Changes to an antibody Fv against translation elongation factor-like protein

The target was translation elongation factor-like protein, whose residues carry no prefix: MANTKLGTITHYYDKIGVGVVDVLAPIKVGDKVKITGSNEFEQEITSMQIEHENIDTAKKGDQVGLKIDQSVKEGDELYKIK

The starting Fv, with heavy (H:) and light (L:) chains each numbered sequentially, was: VH: QVQLQQSGADLVRPGASVKLSCTASGFTIAKSFIHWVKQRPEQGLEWIGRIRPENGDTKYAPKFQDKATLTADTSSNTAYLQLSSLTSEDTAVYYCGRGGSLSSWGQGTTLTVSS VL: DIVMTQSQKLMSTSVGDRVSITCKASQIVGYDLAWYQQKPGQSPKPLIYLALIRHTGVPDRFTGSGSGTDFTLTINNVQSDDLADYFCLQYDNSLKTFGAGTKLELK

Every structure here was predicted, and every verdict on binding was computed from those structures rather than measured.

Step 1. We begin with R to K at position H:98 and G to P at H:99. The arginine had a salt bridge to the target's E51, while the glycine grazed E51 and E53. The predicted call: far worse. Lysine kept the bridge, but H:S32 stopped packing against E51. Perhaps charge alone was insufficient, or proline strained the loop.

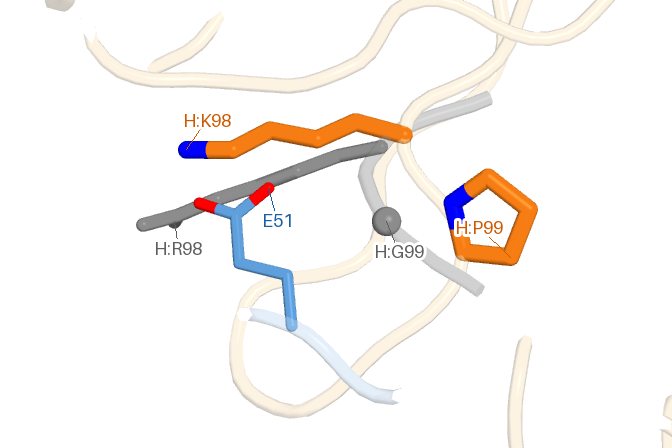
R to K at H:98 and G to P at H:99 near E51, with old side chains gray, new ones orange and target residues blue. Each close-up shows one of several predicted models, with close polar atoms joined by dashes; the text counts only contacts that most of the models share.

Step 2. Next came R to L at H:98, S to D at H:101 and L to I at L:50. The old residues had, respectively, bridged to E51, hydrogen-bonded to H52, and rested against Y13 and I16. On predicted binding, the result was a large loss relative to the starting design. The bridge, that hydrogen bond and the L:50 contact with Y13 all disappeared. Leaving E51 without its positive partner probably contributed.

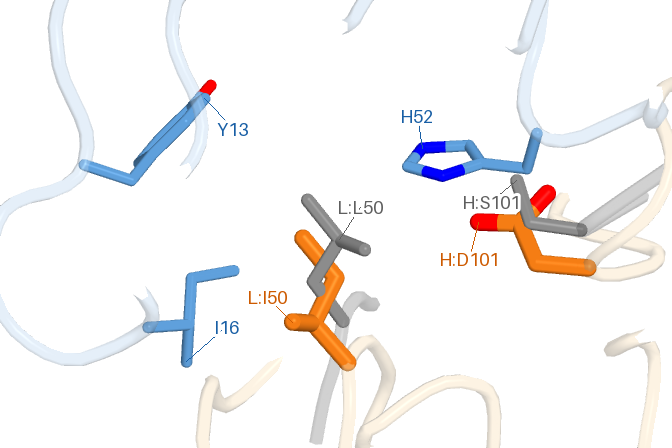
L to I at L:50 and S to D at H:101, with Y13, I16 and H52.

Step 3. Now take R to Y at H:50 and G to R at H:100. H:R50 had formed a salt bridge with E53, and H:G100 a backbone-to-backbone hydrogen bond with E51. This variant was predicted to bind far worse. It could not be placed reliably on the target, so no new contacts could explain why.

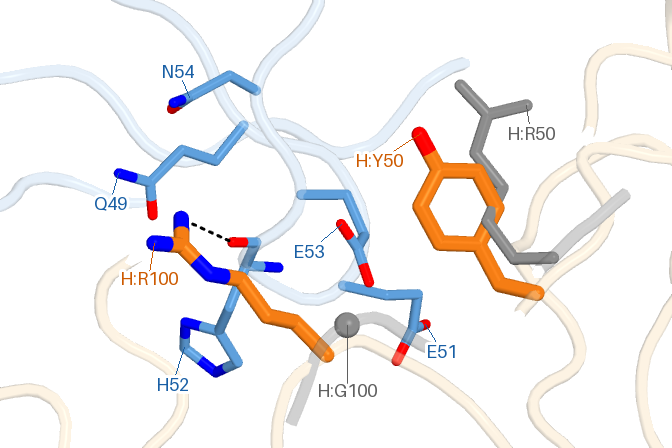
G to R at H:100 and R to Y at H:50, with E51, H52 and E53.

Step 4. R to E at H:98 reversed the charge of E51's partner, while Y to R at L:31 replaced a ring lying against I16. I'd call this pair a heavy loser for predicted binding. The modelled arrangement was uncertain, though an acid facing E51 would plausibly be repelled.

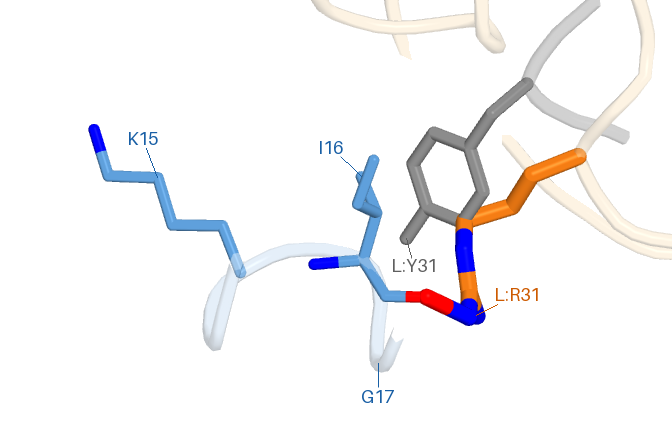
Y to R at L:31, with K15, I16 and G17.

Step 5. Here we had I to Y at L:53, which touched Y13, and D to H at L:92, which had a backbone hydrogen bond with N54. Predicted binding afterward was better than that of the starting design, and both changes were carried forward. L:Y53 stayed against Y13, L:Y49 gained packing there, and L:L50 reached H52, while L:H92 had no stable contact. I suspect aromatic packing around Y13 helped, though neither change was tested alone.

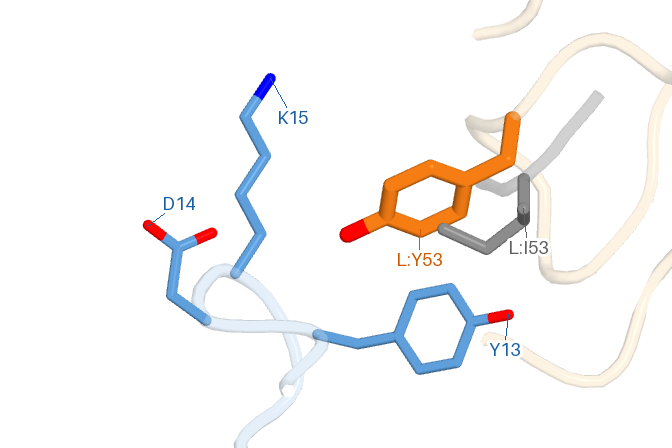
I to Y at L:53, with Y13, D14 and K15.

Step 6. Consider F to S at H:33 with R to I at H:52. The phenylalanine had covered I50 and E53; the arginine only brushed I50, I55 and D62. In terms of predicted binding, this was a move backward from the best design so far. Serine no longer packed against I50, and H:H35 lost its hydrogen bond to E53, suggesting that the ring's bulk supported this patch.

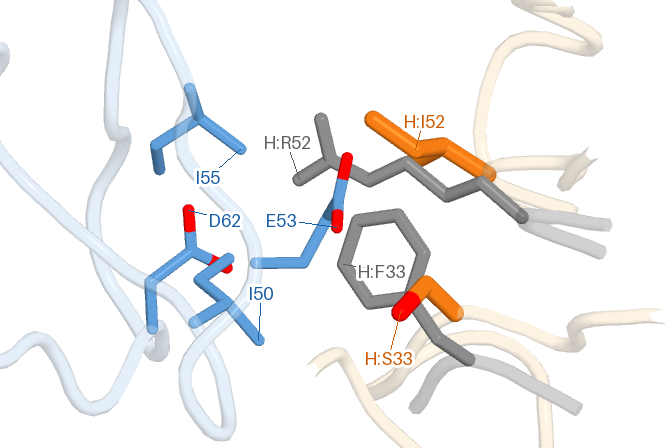
F to S at H:33 and R to I at H:52, with I50, E53, I55 and D62.

Step 7. F to L at H:33 replaced that same ring over I50 and E53, and R to P at H:50 replaced a salt-bridge partner of E53. The computed call: far worse. Leucine held only E53, and proline made no lasting contact. The missing bridge and I50 packing were likely costs, and proline may also have distorted the backbone.

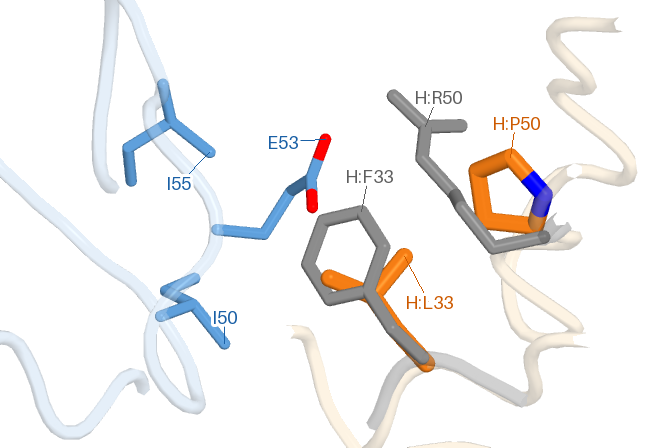
F to L at H:33 and R to P at H:50, with I50, E53 and I55.

Step 8. Three changes came together: E to S at H:54, G to E at H:99, and Y back to I at L:53. The old residues had bridged to K59, grazed E51 and leaned on Y13, respectively. Examined for predicted binding, the variant showed a large loss against the best design so far. H:E99 hydrogen-bonded to H52 but pressed its negative charge against E51, probably unfavorably. The K59 bridge also went, as did L:Y49's packing against Y13.

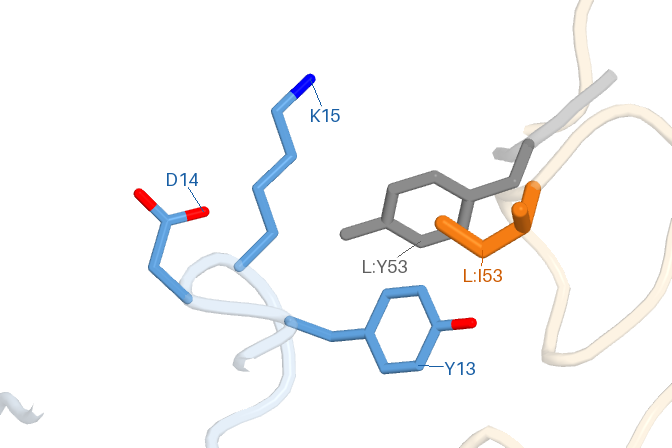
Y to I at L:53, with Y13, D14 and K15.

Step 9. Then came E to R at H:54 and L to W at L:50. The glutamate had paired with K59 while sitting near the like-charged D62; the leucine touched Y13, I16 and H52. For this variant, the interface was predicted to bind better, and both changes stayed. H:R54 bridged to D62 and lay against K59 despite their like charges. L:W50 kept leucine's contacts, added V18 and Q49, and hydrogen-bonded to Q49. The broad indole plausibly filled this surface more completely, although the switched salt bridge may have shared the credit.

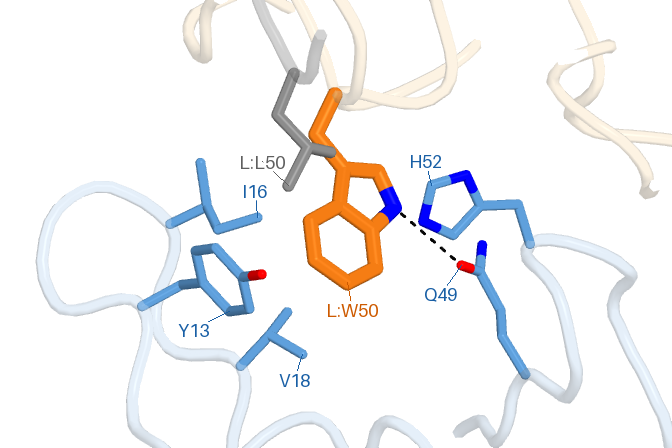
L to W at L:50, with Y13, I16, V18, Q49 and H52.

Step 10. This step combined G to S at H:99, G to Y at H:100 and Y to E at L:31. H:G99 had skimmed E51 and E53, H:G100 bonded to E51's backbone, and L:Y31 touched I16. I'd call the trio a loser for predicted binding, by a wide margin. H:S99 gained a hydrogen bond to E51's backbone and L:E31 a bridge to K67, but H:Y100 lost its hold on the target. The loop may have needed glycine's small size or flexibility.

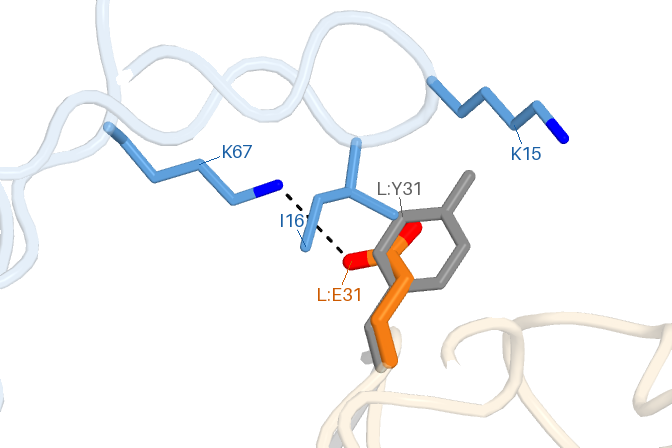
Y to E at L:31, with K15, I16 and K67.

Step 11. S to H at H:32 and G to H at H:100 both replaced hydrogen-bond partners of E51. Binding after these changes was predicted to be far worse than that of the best design so far. No trustworthy complex emerged, so crowding around E51 was only a guess.

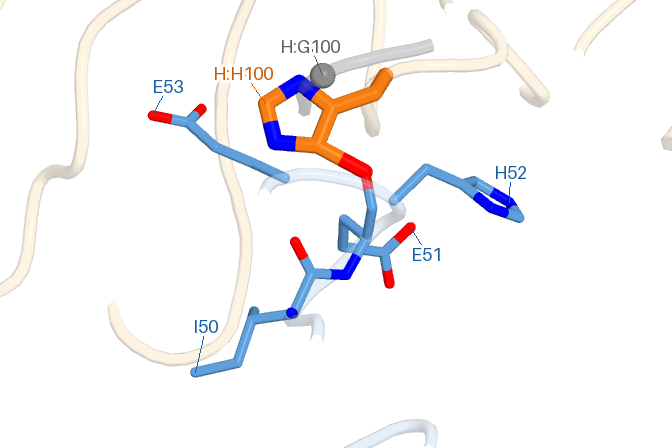
G to H at H:100, with I50, E51, H52 and E53.

Step 12. Now look at F to Y at H:33, over I50 and E53, and Y to F at L:31, against I16. In terms of predicted binding, this was neither a gain nor a loss, and the pair was not kept. H:Y33 retained E53 but not I50, and L:F31 retained I16. Keeping aromatic rings may have mattered more than their hydroxyls, unless opposing effects cancelled.

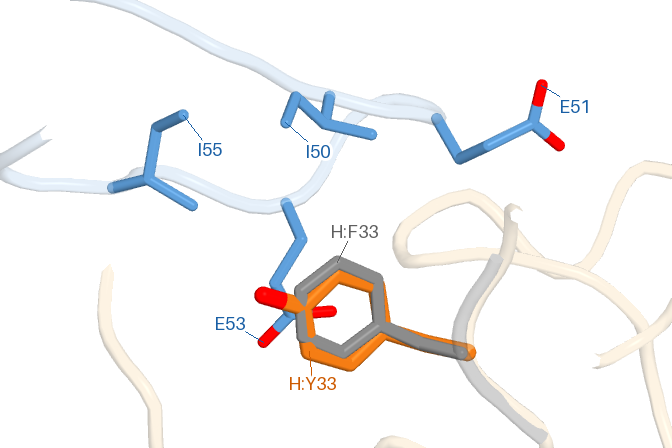
F to Y at H:33, with I50, E51, E53 and I55.

Step 13. R to Y at H:52 and R to G at H:98 replaced one arginine that brushed I50, I55 and D62 and another that bridged to E51. The predicted call: far worse. Tyrosine scarcely reached I50, glycine made no stable contact, and H:S32 also let go of E51. Stripping E51 of two partners seemed the likeliest cause.

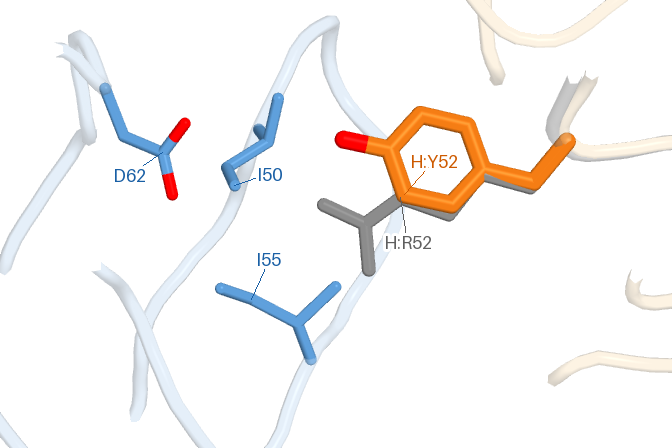
R to Y at H:52, with I50, I55 and D62.

Step 14. F to L at H:33, which covered I50 and E53, was paired with S to D at H:101, which bonded to H52. For modelled binding, the result was a large loss relative to the best design so far. Aspartate kept that bond and leucine traded I50 for E51, but E53 lost its links to H:H35 and L:K96. Those losses, or extra acid near an acidic loop, could have been responsible.

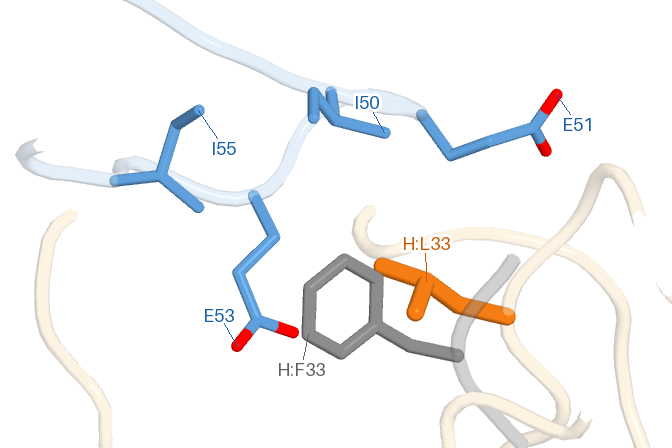
F to L at H:33, with I50, E51, E53 and I55.

Step 15. Three tyrosines changed: Y to D at L:31, Y to F at L:49 and Y to R at L:91. The first had touched I16, the second Y13 and H52, and the third H52. This variant's interface was expected to bind far worse. Their packing survived, and L:R91 even hydrogen-bonded to H52. However, hydrogen bonds from L:49 to Y13, H:S101 to H52 and L:D32 to Q49 vanished, suggesting a disturbed polar network.

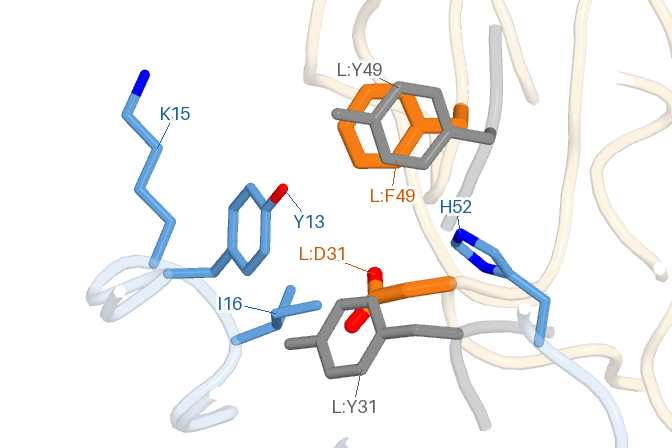
Y to F at L:49 and Y to D at L:31, with Y13, K15, I16 and H52.

Step 16. S to R at H:32 and G to K at H:100 put positive charges at two positions that had hydrogen-bonded to E51. I'd call this a big loser for predicted binding. Yet H:R32 bridged to E51, and H:K100 kept the backbone bond while touching H52 and E53. Q49 did lose its hydrogen bonds to L:D32 and L:W50, but the contacts did not readily explain so large a drop.

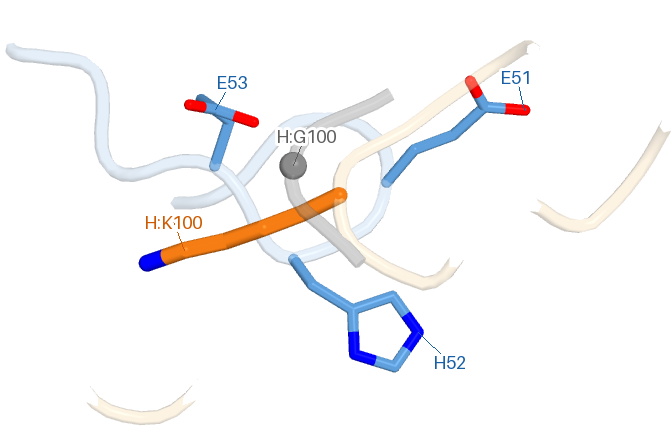
G to K at H:100, with E51, H52 and E53.

Step 17. Next were L to M at L:52, S to K at L:94 and L to V at L:95. Only L:L52 had a steady target contact, with K15. Predicted binding afterward was better than that of the best design so far, and all three changes were kept. Methionine spanned K15 and I16, while the other two still made no stable contact. Its flexible reach may have helped, though indirect effects from its companions remained possible.

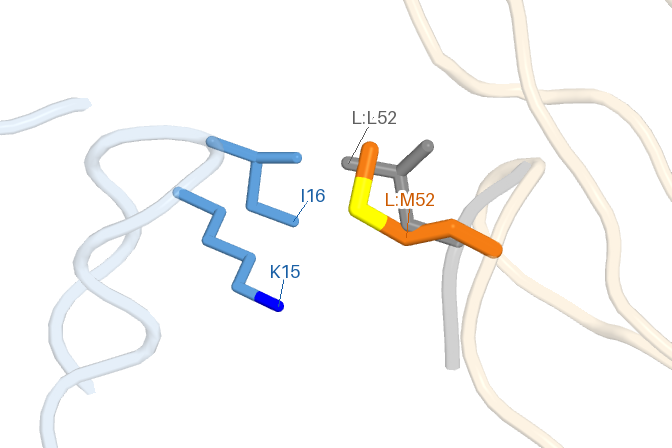
L to M at L:52, with K15 and I16.

Step 18. Here the changes were R to L at H:98, Y to W at L:53 and Y to M at L:91. The old residues had bridged to E51, covered Y13 and I16, and rested on H52, respectively. In terms of predicted binding, this fell far behind the best design so far. Leucine lost E51, tryptophan kept only Y13, and methionine hardly reached H52. A loosened grip on E51 and H52 probably contributed.

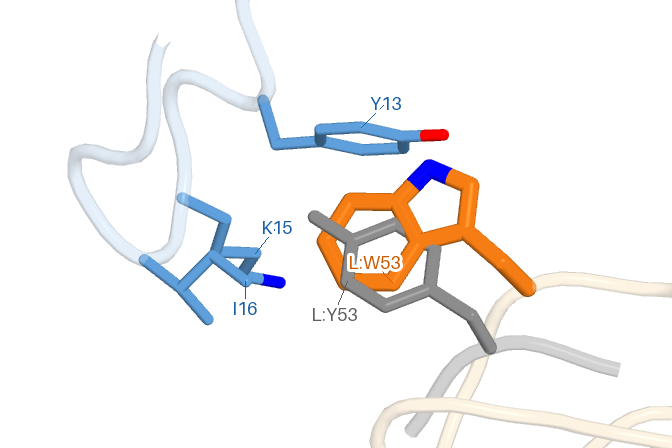
Y to W at L:53, with Y13, K15 and I16.

The best design overall came from step 17 and was predicted to bind far better than the start, with a confidently modelled interface. It carried H:R54, L:W50, L:M52, L:Y53, L:H92, L:K94 and L:V95.

Its sequence was: VH: QVQLQQSGADLVRPGASVKLSCTASGFTIAKSFIHWVKQRPEQGLEWIGRIRPRNGDTKYAPKFQDKATLTADTSSNTAYLQLSSLTSEDTAVYYCGRGGSLSSWGQGTTLTVSS VL: DIVMTQSQKLMSTSVGDRVSITCKASQIVGYDLAWYQQKPGQSPKPLIYWAMYRHTGVPDRFTGSGSGTDFTLTINNVQSDDLADYFCLQYHNKVKTFGAGTKLELK

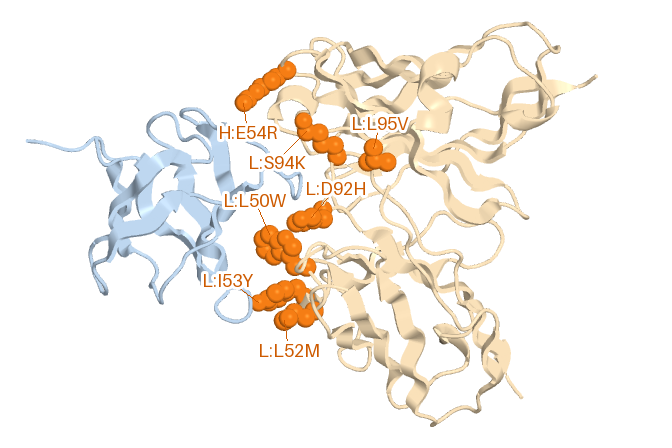
The whole final complex, with the target pale blue, the binder pale orange and side chains that differ from the start as orange spheres.

So what did this target want? The predictions favored preserving the grip on its loop from I50 to E53. E51 was held by arginine at H:98, serine at H:32 and the backbone of glycine at H:100. E53 was held by positive side chains at H:50 and L:96 and histidine at H:35, with an aromatic ring at H:33 alongside. H52 sat against serine at H:101 and tyrosines at L:49 and L:91.

Around that core, the predictions favored broader aromatic and hydrophobic cover of Y13, K15, I16 and V18, through tryptophan at L:50, methionine at L:52 and tyrosine at L:53, along with arginine at H:54 facing D62. They disfavored every variant that replaced H:R98 or H:R50, gave H:99 or H:100 a side chain, put aspartate at H:101, or removed the ring at H:33. Because changes always came in groups, these preferences for individual positions remained inferences.